Substitutions in a nanobody against an Alteromonadales sugar-binding protein

An aspartate on a loop of the target, a sugar-binding protein from Alteromonadales, is the most distinctive residue of this site: the starting nanobody curls its CDR2 loop around it. All binding effects described here, like the structures behind them, come from calculation rather than experiment.

Target sequence: MTLCCLLACLSVNAYEAPWAAQAPTIDGIASEAVWSKAPWHLLDQLIDGTQPSPDDFSGRFKVLWDEKQLYLLAEISDDILIDRYAGPLHRYWDDDCLEVFIDEDRSGGDHQYNFNAFAYHVALDNQVVDIAPPLSFGSDTGKTNFVLLNQHITSVWKRDETVPNKVIWELAIHVYDDSFTLSPTDTKTNRPVKLFQGKKVGFMLAYCDNDGSESREHFMGSHAIEPINGNKNLGYITADVFGELHLIK

Starting nanobody: QVQLQESGGGLVQPGGSLRLSCAASGSNVALSPFGWYRQAPGKQREQVATILFRGSTKYADSVKGRFTISRDNAKNTVYLQMNSLKPEDTAVYYCNAVQGSHFRHPEESWGQGTQVTVSS

The two are predicted to dock like this:
Amino acid sequence: MTLCCLLACLSVNAYEAPWAAQAPTIDGIASEAVWSKAPWHLLDQLIDGTQPSPDDFSGRFKVLWDEKQLYLLAEISDDILIDRYAGPLHRYWDDDCLEVFIDEDRSGGDHQYNFNAFAYHVALDNQVVDIAPPLSFGSDTGKTNFVLLNQHITSVWKRDETVPNKVIWELAIHVYDDSFTLSPTDTKTNRPVKLFQGKKVGFMLAYCDNDGSESREHFMGSHAIEPINGNKNLGYITADVFGELHLIK
Amino acid sequence: QVQLQESGGGLVQPGGSLRLSCAASGSNVALSPFGWYRQAPGKQREQVATILFRGSTKYADSVKGRFTISRDNAKNTVYLQMNSLKPEDTAVYYCNAVQGSHFRHPEESWGQGTQVTVSS
């Protein structure tokens, strides 16, 4: 009633990720048994670009966890997949991709040019890219900041053999906290966080559908974002707009 | 398209203070990272301070503890408070804003610059 409405307004958008009793194989082939207990979540929130028709795009995903990592299954229906550029550090923003947003401790705040949170670009060649902080203050801002983070996410996708234009995309995601650095001092630096029952992680998923023209370019996400000055493309700027994973057994 | 206009430069004695302002206009400018840079005669432009959307800051070692960057998002204005000024702080100071999206490489916008001269 009135109390329930107030609580709902304060705490919406949590995804309850079930425990993976058996780790799913990341091979682009979703078995029903591995994923059956996880609920679907839609990628139905327009973040940027033009709202696609359902015939042009639809997407949904599931998340599981164990102590080692998160597991994500995305089903994407997309009438055109575009991968125009060699190399993951070239114009990666012009390719279709999954964008995975992770804030390990739900701290929120700025993460542009730092690792307080991560905005991973997972490309069709299964490479993982993020904008990284400069190695030293005074380094060129925004130019040399794209880095491969393939140790963070394992990605495999395949086209479905029976349903036209459907892609099965599976990820295994190691969760890193803000101590991650491009210049580790020993072998104990840069270890993923051990996950546990009841942990809450800032999280958002999106899909960038790029057909090579701006008229069909769109960025569809898992969570509604309150715009700032008409702009909803805020995930790469601030973790304040992330949703939440709640790890449950 | 972001437009930036600096002000507040001038002549000041060593040990003095100045406050630079950068008035910004354009779409989504309140979300942009801003920076202050300076260029002394015969030298390369160097980054002095950076401030992000939620107020996270970084400073060059040469100005830490003396300079403070801040922003007023309601006025779309970024400030550089410069205290304990030294002759080596003499330079043209430039405001910079970085705009981008996941679809495009980040783009920088620059102001025209404002002169700061520290001499007796």
């Amino acid at each position: 009633m009135t109390l329930c409405c107030l609580l709902a307004c304060l705490s919406v958008n949590a995804y309850e990720a079930p425990w993976a009793a058996q780790a799913p194989t990341i091979d682009g082939i979703a078995s029903e048994a591995v994923w059956s207990k996880a609920p679907w979540h839609l990628l139905d929130q327009l973040i940027d670009g033009t709202q696609p028709s359902p015939d042009d795009f639809s997407g949904r995903f599931k998340v599981l966890w164990d102590e080692k990592q998160l597991y994500l299954l995305a089903e994407i229906s997309d009438d055109i997949l575009i991968d125009r550029y060699a190399g993951p550090l070239h114009r990666y923003w012009d390719d279709d991709c999954l964008e995975v947003f992770i804030d390990e401790d739900r701290s929120g705040g700025d993460h542009q040019y730092n690792f307080n949170a991560f905005a991973y670009h997972v490309a069709l060649d299964n490479q993982v890219v993020d904008i990284a902080p400069p190695l030293s203050f005074g380094s060129d801002t925004g130019k040399t900041n794209f880095v491969l983070l393939n140790q963070h996410i394992t990605s495999v996708w395949k086209r479905d053999e029976t349903v036209p234009n459907k892609v099965i995309w599976e990820l295994a995601i190691h969760v890193y906290d803000d101590s991650f650095t491009l210049s580790p001092t020993d072998t104990k630096t840069n270890r993923p966080v051990k996950l546990f029952q009841g942990k809450k992680v800032g999280f958002m998923l999106a899909y960038c559908d790029n057909d090579g023209s701006e008229s069909r370019e769109h960025f569809m996400g898992s969570h509604a974002i309150e715009p700032i000055n008409g702009n909803k493309n805020l995930g790469y700027i601030t973790a304040d707009v992330f949703g939440e994973l709640h790890l449950i057994k | 398209q972001v437009q930036l206009q600096e002000s507040g430069g001038g002549l000041v004695q060593p040990g003095g203070s100045l406050r630079l302002s950068c008035a910004a206009s354009g779409s989504n400018v309140a979300l942009s990272p801003f920076g202050w840079y300076r260029q002394a005669p015969g030298k390369q432009r160097e980054q002095v301070a950076t401030i992000l959307f939620r107020g996270s800051t970084k400073y060059a070692d040469s100005v830490k503890g003396r300079f403070t960057i801040s922003r007023d998002n309601a006025k779309n204005t970024v400030y550089l408070q410069m205290n304990s000024l030294k002759p080596e702080d003499t330079a043209v100071y430039y405001c910079n804003a970085v705009q981008g999206s996941h679809f495009r490489h980040p783009e920088e916008s620059w102001g025209q610059g404002t002169q700061v001269t520290v001499s007796s």

Numbering runs sequentially along each chain and follows no antibody scheme. The aspartate is target Asp110, which hydrogen-bonds to the binder's backbone from Phe53 to Ser56. Binder Leu31, in CDR1, and Phe53 share a hydrophobic patch around target Ile228 and Ile237, while CDR3 reaches target Phe219, Asn233 and Tyr236. Each mutant is built on the best design so far, the incumbent, and compared with it.

Mutant 1 pairs p.Tyr59Leu in the framework with p.Phe103Arg in CDR3 and is predicted to bind worse. In the incumbent, Tyr59 only grazes target Phe137, whereas Phe103 rests against target Phe219. The mutant cannot be placed reliably, so its contacts are unknown. Trading an aromatic contact for a flexible, charged side chain is a plausible cost, though the substitutions are not tested apart. Neither is kept.

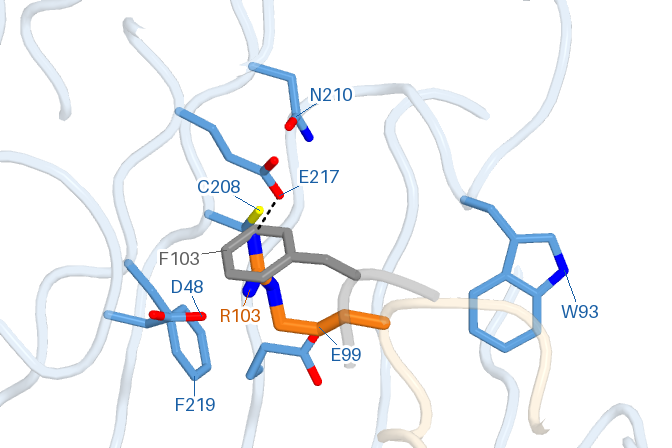
Close-up of p.Phe103Arg, with the old side chain in gray, the new one in orange and target residues, including Trp93, Glu99 and Phe219, in blue. In every panel, a dashed line is a polar contact in that particular model; a bond that most other predictions lack is treated as absent in the text.

Mutant 2, p.Ser56Gln with p.Phe103Ile, is a predicted loss. Binder Ser56 hydrogen-bonds to target Asp110 through both its backbone and its hydroxyl, and glutamine may be too long to reproduce that geometry. Isoleucine keeps position 103 hydrophobic but offers target Phe219 no flat ring. With no dependable model of the new complex, both explanations are inferences. The starting design remains the incumbent.

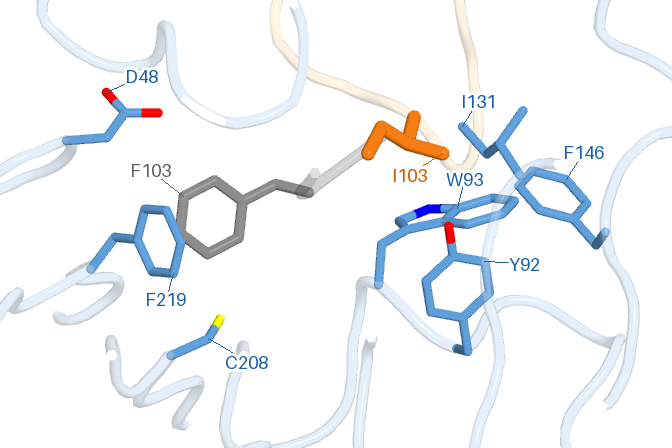
The p.Phe103Ile substitution, overlaid on the earlier design's pose, with target Trp93, Cys208 and Phe219.

Mutant 3 carries p.Ser101Asp and p.Arg104Gly, both in CDR3, and is predicted to bind better. Binder Ser101 only brushes target Asn233 and Tyr236, and the aspartate replacing it finds no steady partner. Binder Arg104 lightly touches target Trp93, while the glycine lightly touches target Phe146. The clearer changes are next door: binder Phe103 gains packing against target His121, and binder His105 loses its packing against target Trp93. Glycine may let the loop settle differently, but neither substitution can claim the gain alone. Both are carried forward.

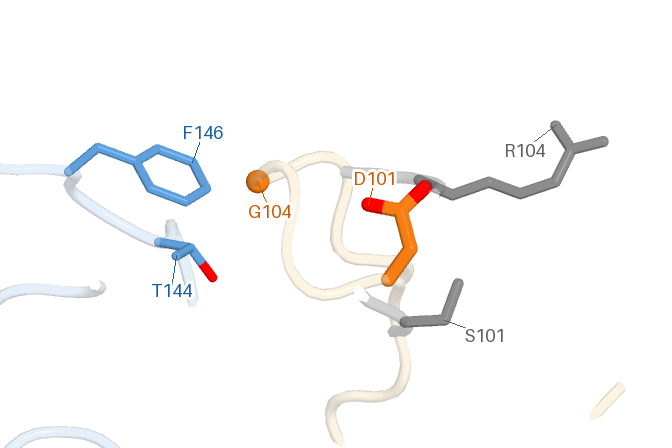
The p.Arg104Gly and p.Ser101Asp substitutions with target Thr144 and Phe146, the old binder overlaid on the new pose.

In mutant 4, p.Pro33Asn and p.Phe103Tyr are predicted to impair binding severely. The incumbent's Pro33, in CDR1, lies against target Gln112 and Tyr113, and its Phe103 now sits against target His121 and Asn210. No trustworthy arrangement emerges for the mutant. Losing proline may loosen CDR1, and the tyrosine hydroxyl may lack room or a partner where the ring sits. The pair is discarded.

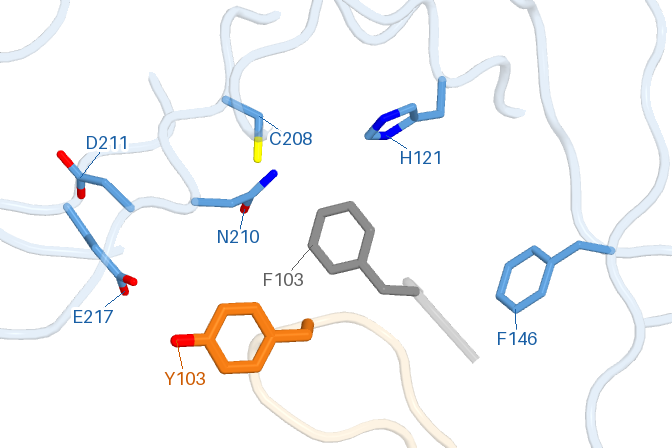
The p.Phe103Tyr substitution, overlaid on the earlier design's pose, among target His121, Cys208 and Asn210.

Mutant 5 has a single CDR2 substitution, p.Arg54Leu, which is predicted to improve binding. The arginine packs against target Gly109 and Asp110, bonds to Asp110 through its backbone and forms a salt bridge with target Asp240. Leucine keeps all of this except the salt bridge. The nanobody also shifts, bringing its Asp101, His102 and Phe103 against target Tyr236, Ile131 and Phe219, respectively. Binder Pro33 leaves target Tyr113, and framework Gln47 and Lys58 leave target Phe137. The salt bridge appears dispensable, perhaps because pairing charges at a surface barely repays the cost of stripping water from them. Leu54 joins the incumbent.

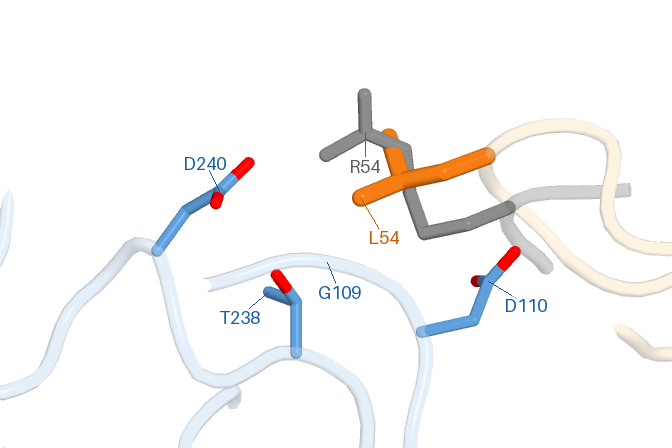
The p.Arg54Leu substitution beside target Gly109, Asp110, Thr238 and Asp240.

Mutant 6, with p.Asn28Asp and p.Phe34Tyr in CDR1, leaves predicted binding about the same. Binder Asn28 skims target Ile228, Asn229 and Asn231, and aspartate skims only Asn231. Binder Phe34 has a faint contact with target Phe137 that tyrosine does not maintain, while binder Pro33 regains target Tyr113. Both substitutions are modest changes at the margin of the interface, which may be why they are tolerated. The incumbent stays.

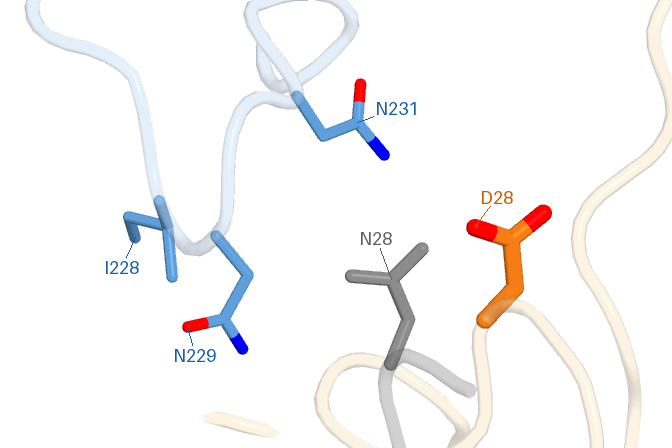
The p.Asn28Asp substitution near target Ile228, Asn229 and Asn231.

Mutant 7 combines p.Phe53Trp in CDR2 with p.Asn96Asp at the base of CDR3, for a predicted loss. Tryptophan keeps the phenylalanine's backbone bond to target Asp110 and its packing against Ile228 and Ile237, and it reaches further, to target Leu234 and Thr238. However, the binder moves, and its Leu31 loses target Ile228, Asn231 and Leu234, although other CDR1 residues pick up contacts. Binder position 96 gives up a slight touch on target Ser136 and Phe137. The larger ring may be displacing Leu31 from their shared patch, so that one residue gains at its neighbor's expense. Neither substitution is retained.

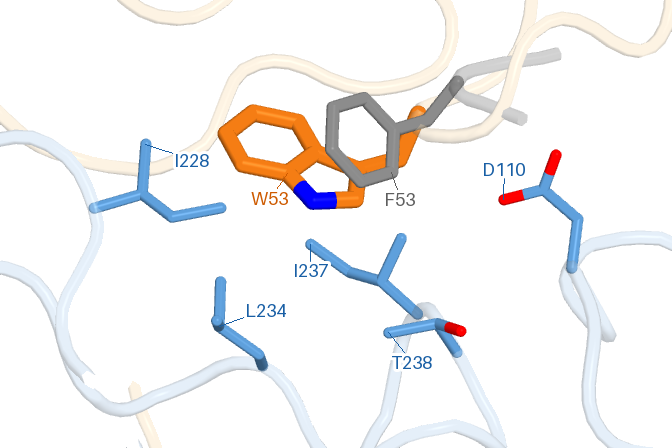
The p.Phe53Trp substitution with target Asp110, Ile228, Leu234, Ile237 and Thr238.

With p.Leu31Ser and p.His105Glu, mutant 8 is predicted to bind far worse. The incumbent's Leu31 nestles among target Ile228, Asn231, Leu234 and Ile237, while its His105, in CDR3, merely grazes target Trp93, Lys143 and Thr144. The mutant's position on the target is uncertain. Serine is the likelier cause, being too small and polar to cover a mostly hydrophobic patch, but the new negative charge could contribute. The incumbent is unchanged.

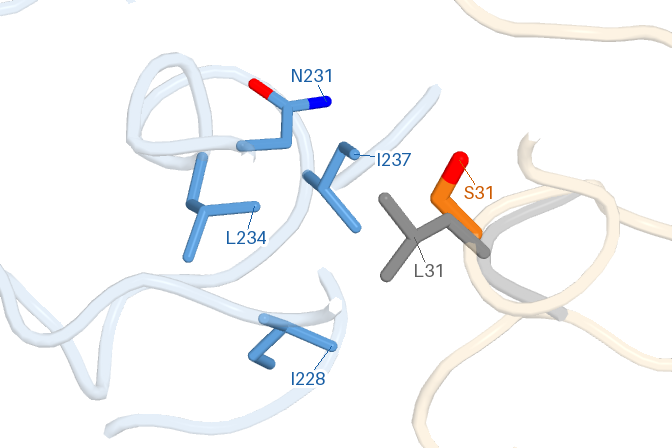
The p.Leu31Ser substitution, overlaid on the earlier design's pose, with target Ile228, Asn231, Leu234 and Ile237.

Mutant 9 brings p.Ser56Pro and p.Asn96Ser, and the predicted loss is large. Binder Asn96 is only marginally in contact, but Ser56 is closely engaged with target Asp110. Proline has neither a backbone amide hydrogen nor a hydroxyl, so it cannot donate a hydrogen bond to the aspartate, and it may distort the turn as well. This reasoning rests on chemistry, since the mutant yields no credible complex. Both substitutions are dropped.

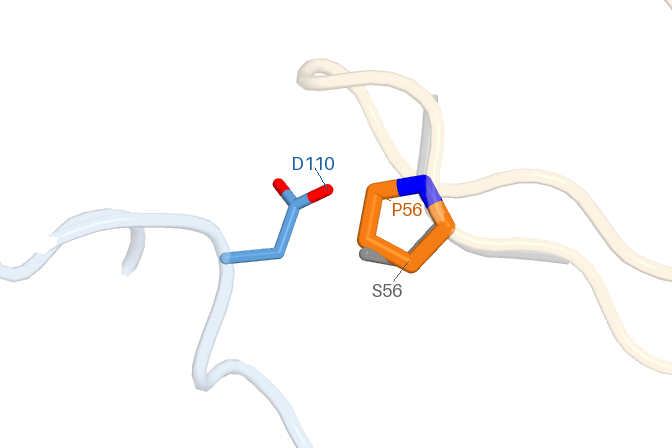
The p.Ser56Pro substitution, overlaid on the earlier design's pose, next to target Asp110.

Mutant 10 brings p.Ser56Thr and p.His105Gly, and it is predicted to bind far better. Threonine preserves the serine's hydrogen bonds and packing with target Asp110, and its added methyl group may steady the hydroxyl. Glycine exchanges the histidine's glancing contacts for a slight one with target Asn145. The main rearrangement is at binder His102, which leaves target Tyr236, packs against target His121 and hydrogen-bonds to target Asp130 and the backbone of Ala119. Binder Gly100 loses its backbone bond to target Tyr236. A more pliable CDR3 may let His102 seat itself against the target's strands, although the contribution of each substitution is unresolved. This mutant becomes the incumbent.

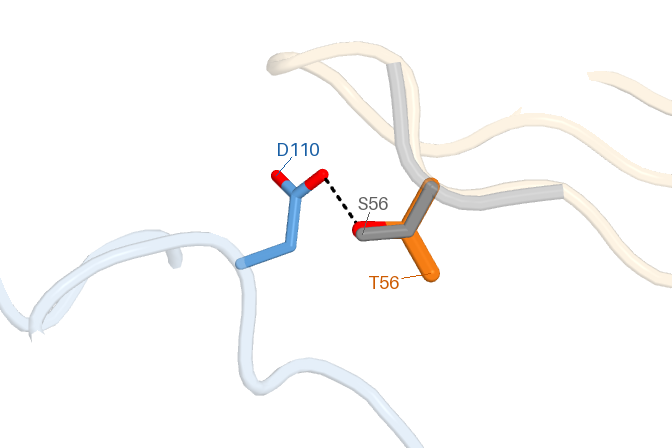
The p.Ser56Thr substitution next to target Asp110.

In mutant 11, p.Leu54Ala and p.Pro106Tyr are predicted to impair binding greatly. Alanine retains the backbone bond to target Asp110 but loses the leucine's packing against Gly109 and Asp110. Binder Pro106, in CDR3, lies on target Ile131 and Pro134, whereas tyrosine meets target Leu135 and Lys143 instead. As the binder shifts, its Gly100 regains target Tyr236, but its Val98 loses target Pro134 and its His102 loses target Ala119. The pair seems to weaken CDR2 packing and unseat CDR3 at once, and it is not kept.

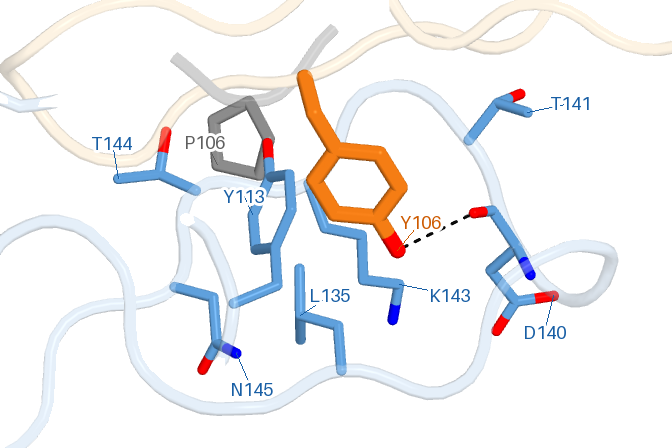
The p.Pro106Tyr substitution among target residues including Tyr113, Leu135 and Lys143.

Mutant 12 introduces p.Pro33Trp in CDR1 and p.Thr50Trp in CDR2, giving a large predicted loss. In the incumbent, Pro33 rests on target Gln112 and Thr50 has no consistent target contact. The mutant's placement is too uncertain to read, but two bulky rings in place of compact residues could crowd the interface or disturb the nanobody's own loops. The incumbent stands.

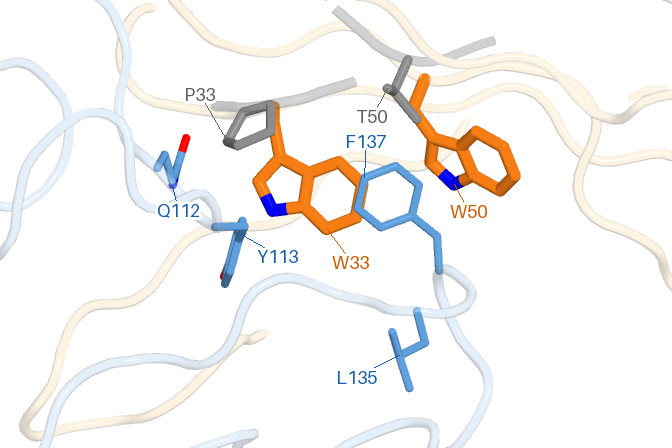
The p.Pro33Trp and p.Thr50Trp substitutions with target Gln112, Tyr113, Leu135 and Phe137.

Mutant 13, p.Ala30Val with p.Leu54Ala, is predicted to bind worse. Position 30 in CDR1 stays peripheral, grazing target Asn229 as alanine and also Ile228 as valine. Binder Ala54 again keeps the backbone bond and loses the packing against target Gly109 and Asp110. The binder moves, its framework regaining target Phe137 while its Val98 loses packing against target Pro134 and its His102 against target Glu99 and Asp130. Both mutants containing Ala54 fall behind, which suggests that the leucine's bulk matters, though neither isolates it. The substitutions are set aside.

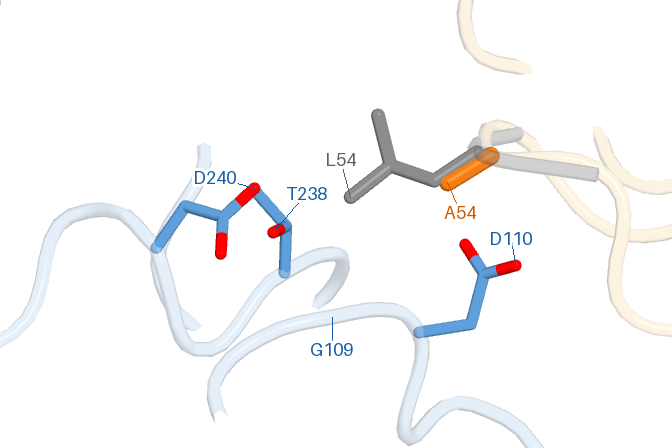
The p.Leu54Ala substitution beside target Gly109, Asp110, Thr238 and Asp240.

For mutant 14, p.Leu31Ile with p.Thr56Ile, the predicted loss is large. Isoleucine at binder position 56 is branched like threonine but lacks the hydroxyl that bonds to target Asp110. At position 31, it moves the branch nearer the backbone and may fit less well among target Ile228, Leu234 and Ile237. No reliable complex is available to show which change matters more, and neither is adopted.

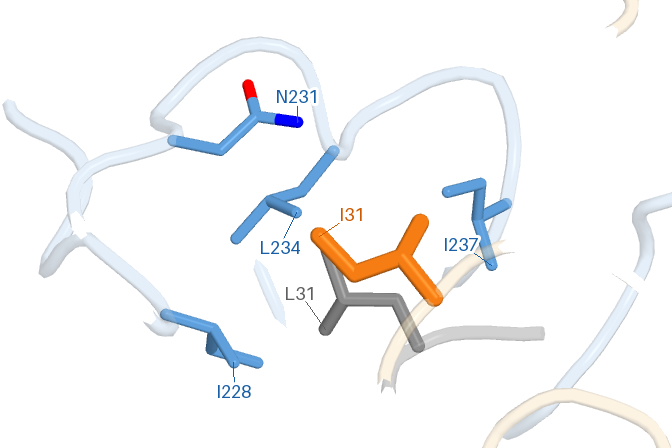
The p.Leu31Ile substitution with target Ile228, Asn231, Leu234 and Ile237.

Mutant 15 joins p.Leu31Val to p.Gly55Leu and is predicted to bind far worse. Of the target residues that Leu31 packs against, the shorter valine keeps only Ile237, and its backbone now bonds to target Gln112. Binder Gly55 bonds through its backbone to target Asp110, but leucine there makes no stable contact. In the shifted complex, binder Phe53 also loses its bond to Asp110 and its packing against target Ile237, and new contacts with target Tyr113, Phe146 and Thr238 do not appear to compensate. The CDR2 turn may need a backbone shape that glycine adopts most easily. The incumbent is retained.

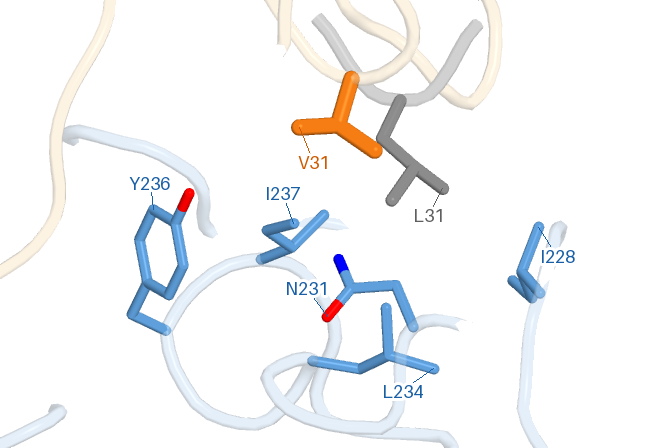
The p.Leu31Val substitution with target Ile228, Asn231, Leu234, Tyr236 and Ile237.

The best design overall is mutant 10, which carries p.Arg54Leu, p.Ser56Thr, p.Ser101Asp, p.Arg104Gly and p.His105Gly. It is predicted to bind far better than the starting nanobody, and its interface is modelled with confidence.

Final nanobody: QVQLQESGGGLVQPGGSLRLSCAASGSNVALSPFGWYRQAPGKQREQVATILFLGTTKYADSVKGRFTISRDNAKNTVYLQMNSLKPEDTAVYYCNAVQGDHFGGPEESWGQGTQVTVSS

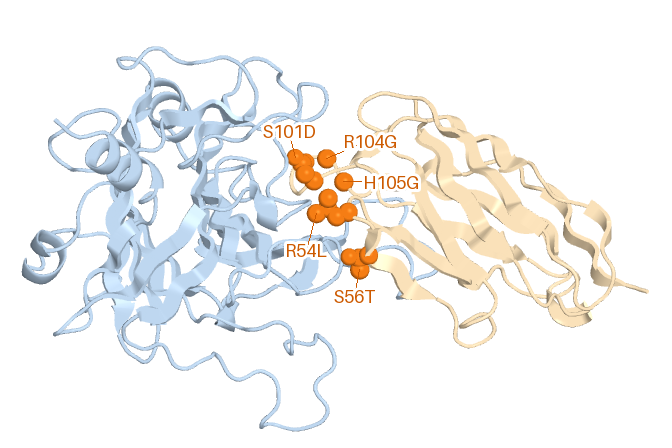
The whole final complex, with the target in pale blue, the binder in pale orange and the side chains that differ from the start as orange spheres.

The predictions favor a binder that holds this target in three places. At target Asp110, they favor a CDR2 turn that offers backbone hydrogen bonds from positions 53 to 56, with glycine at 55 and a small hydroxyl-bearing residue, threonine in the best design, at 56. Leucine is preferred to arginine at 54, the only preference established by a single substitution. At the hydrophobic patch of target Ile228, Leu234 and Ile237, they favor binder Leu31 and Phe53 together, with the compact Pro33 nearby on target Gln112. On the target's strands, they favor binder His102 hydrogen-bonding to target Glu99, Ala119 and Asp130, and the plain aromatic ring of binder Phe103 against target Cys97, Glu99, His121 and Cys208. Around that pair, the best design sets Asp101 against target Asn233 and Tyr236, has glycines at 104 and 105, and rests Pro106 on target Ile131 and Pro134.

The changes to avoid are inferred from paired substitutions, so each is less certain. Predicted losses accompany shrinking or rebranching binder Leu31, replacing Pro33, Phe103 or Pro106, enlarging Phe53 or Gly55, trimming Leu54 to alanine, and removing the hydroxyl at 56. Overall, the predictions favor keeping the close-fitting residues and the hydrogen bonds to target Asp110 intact, while lightening the CDR3 side chains that scarcely reach the target.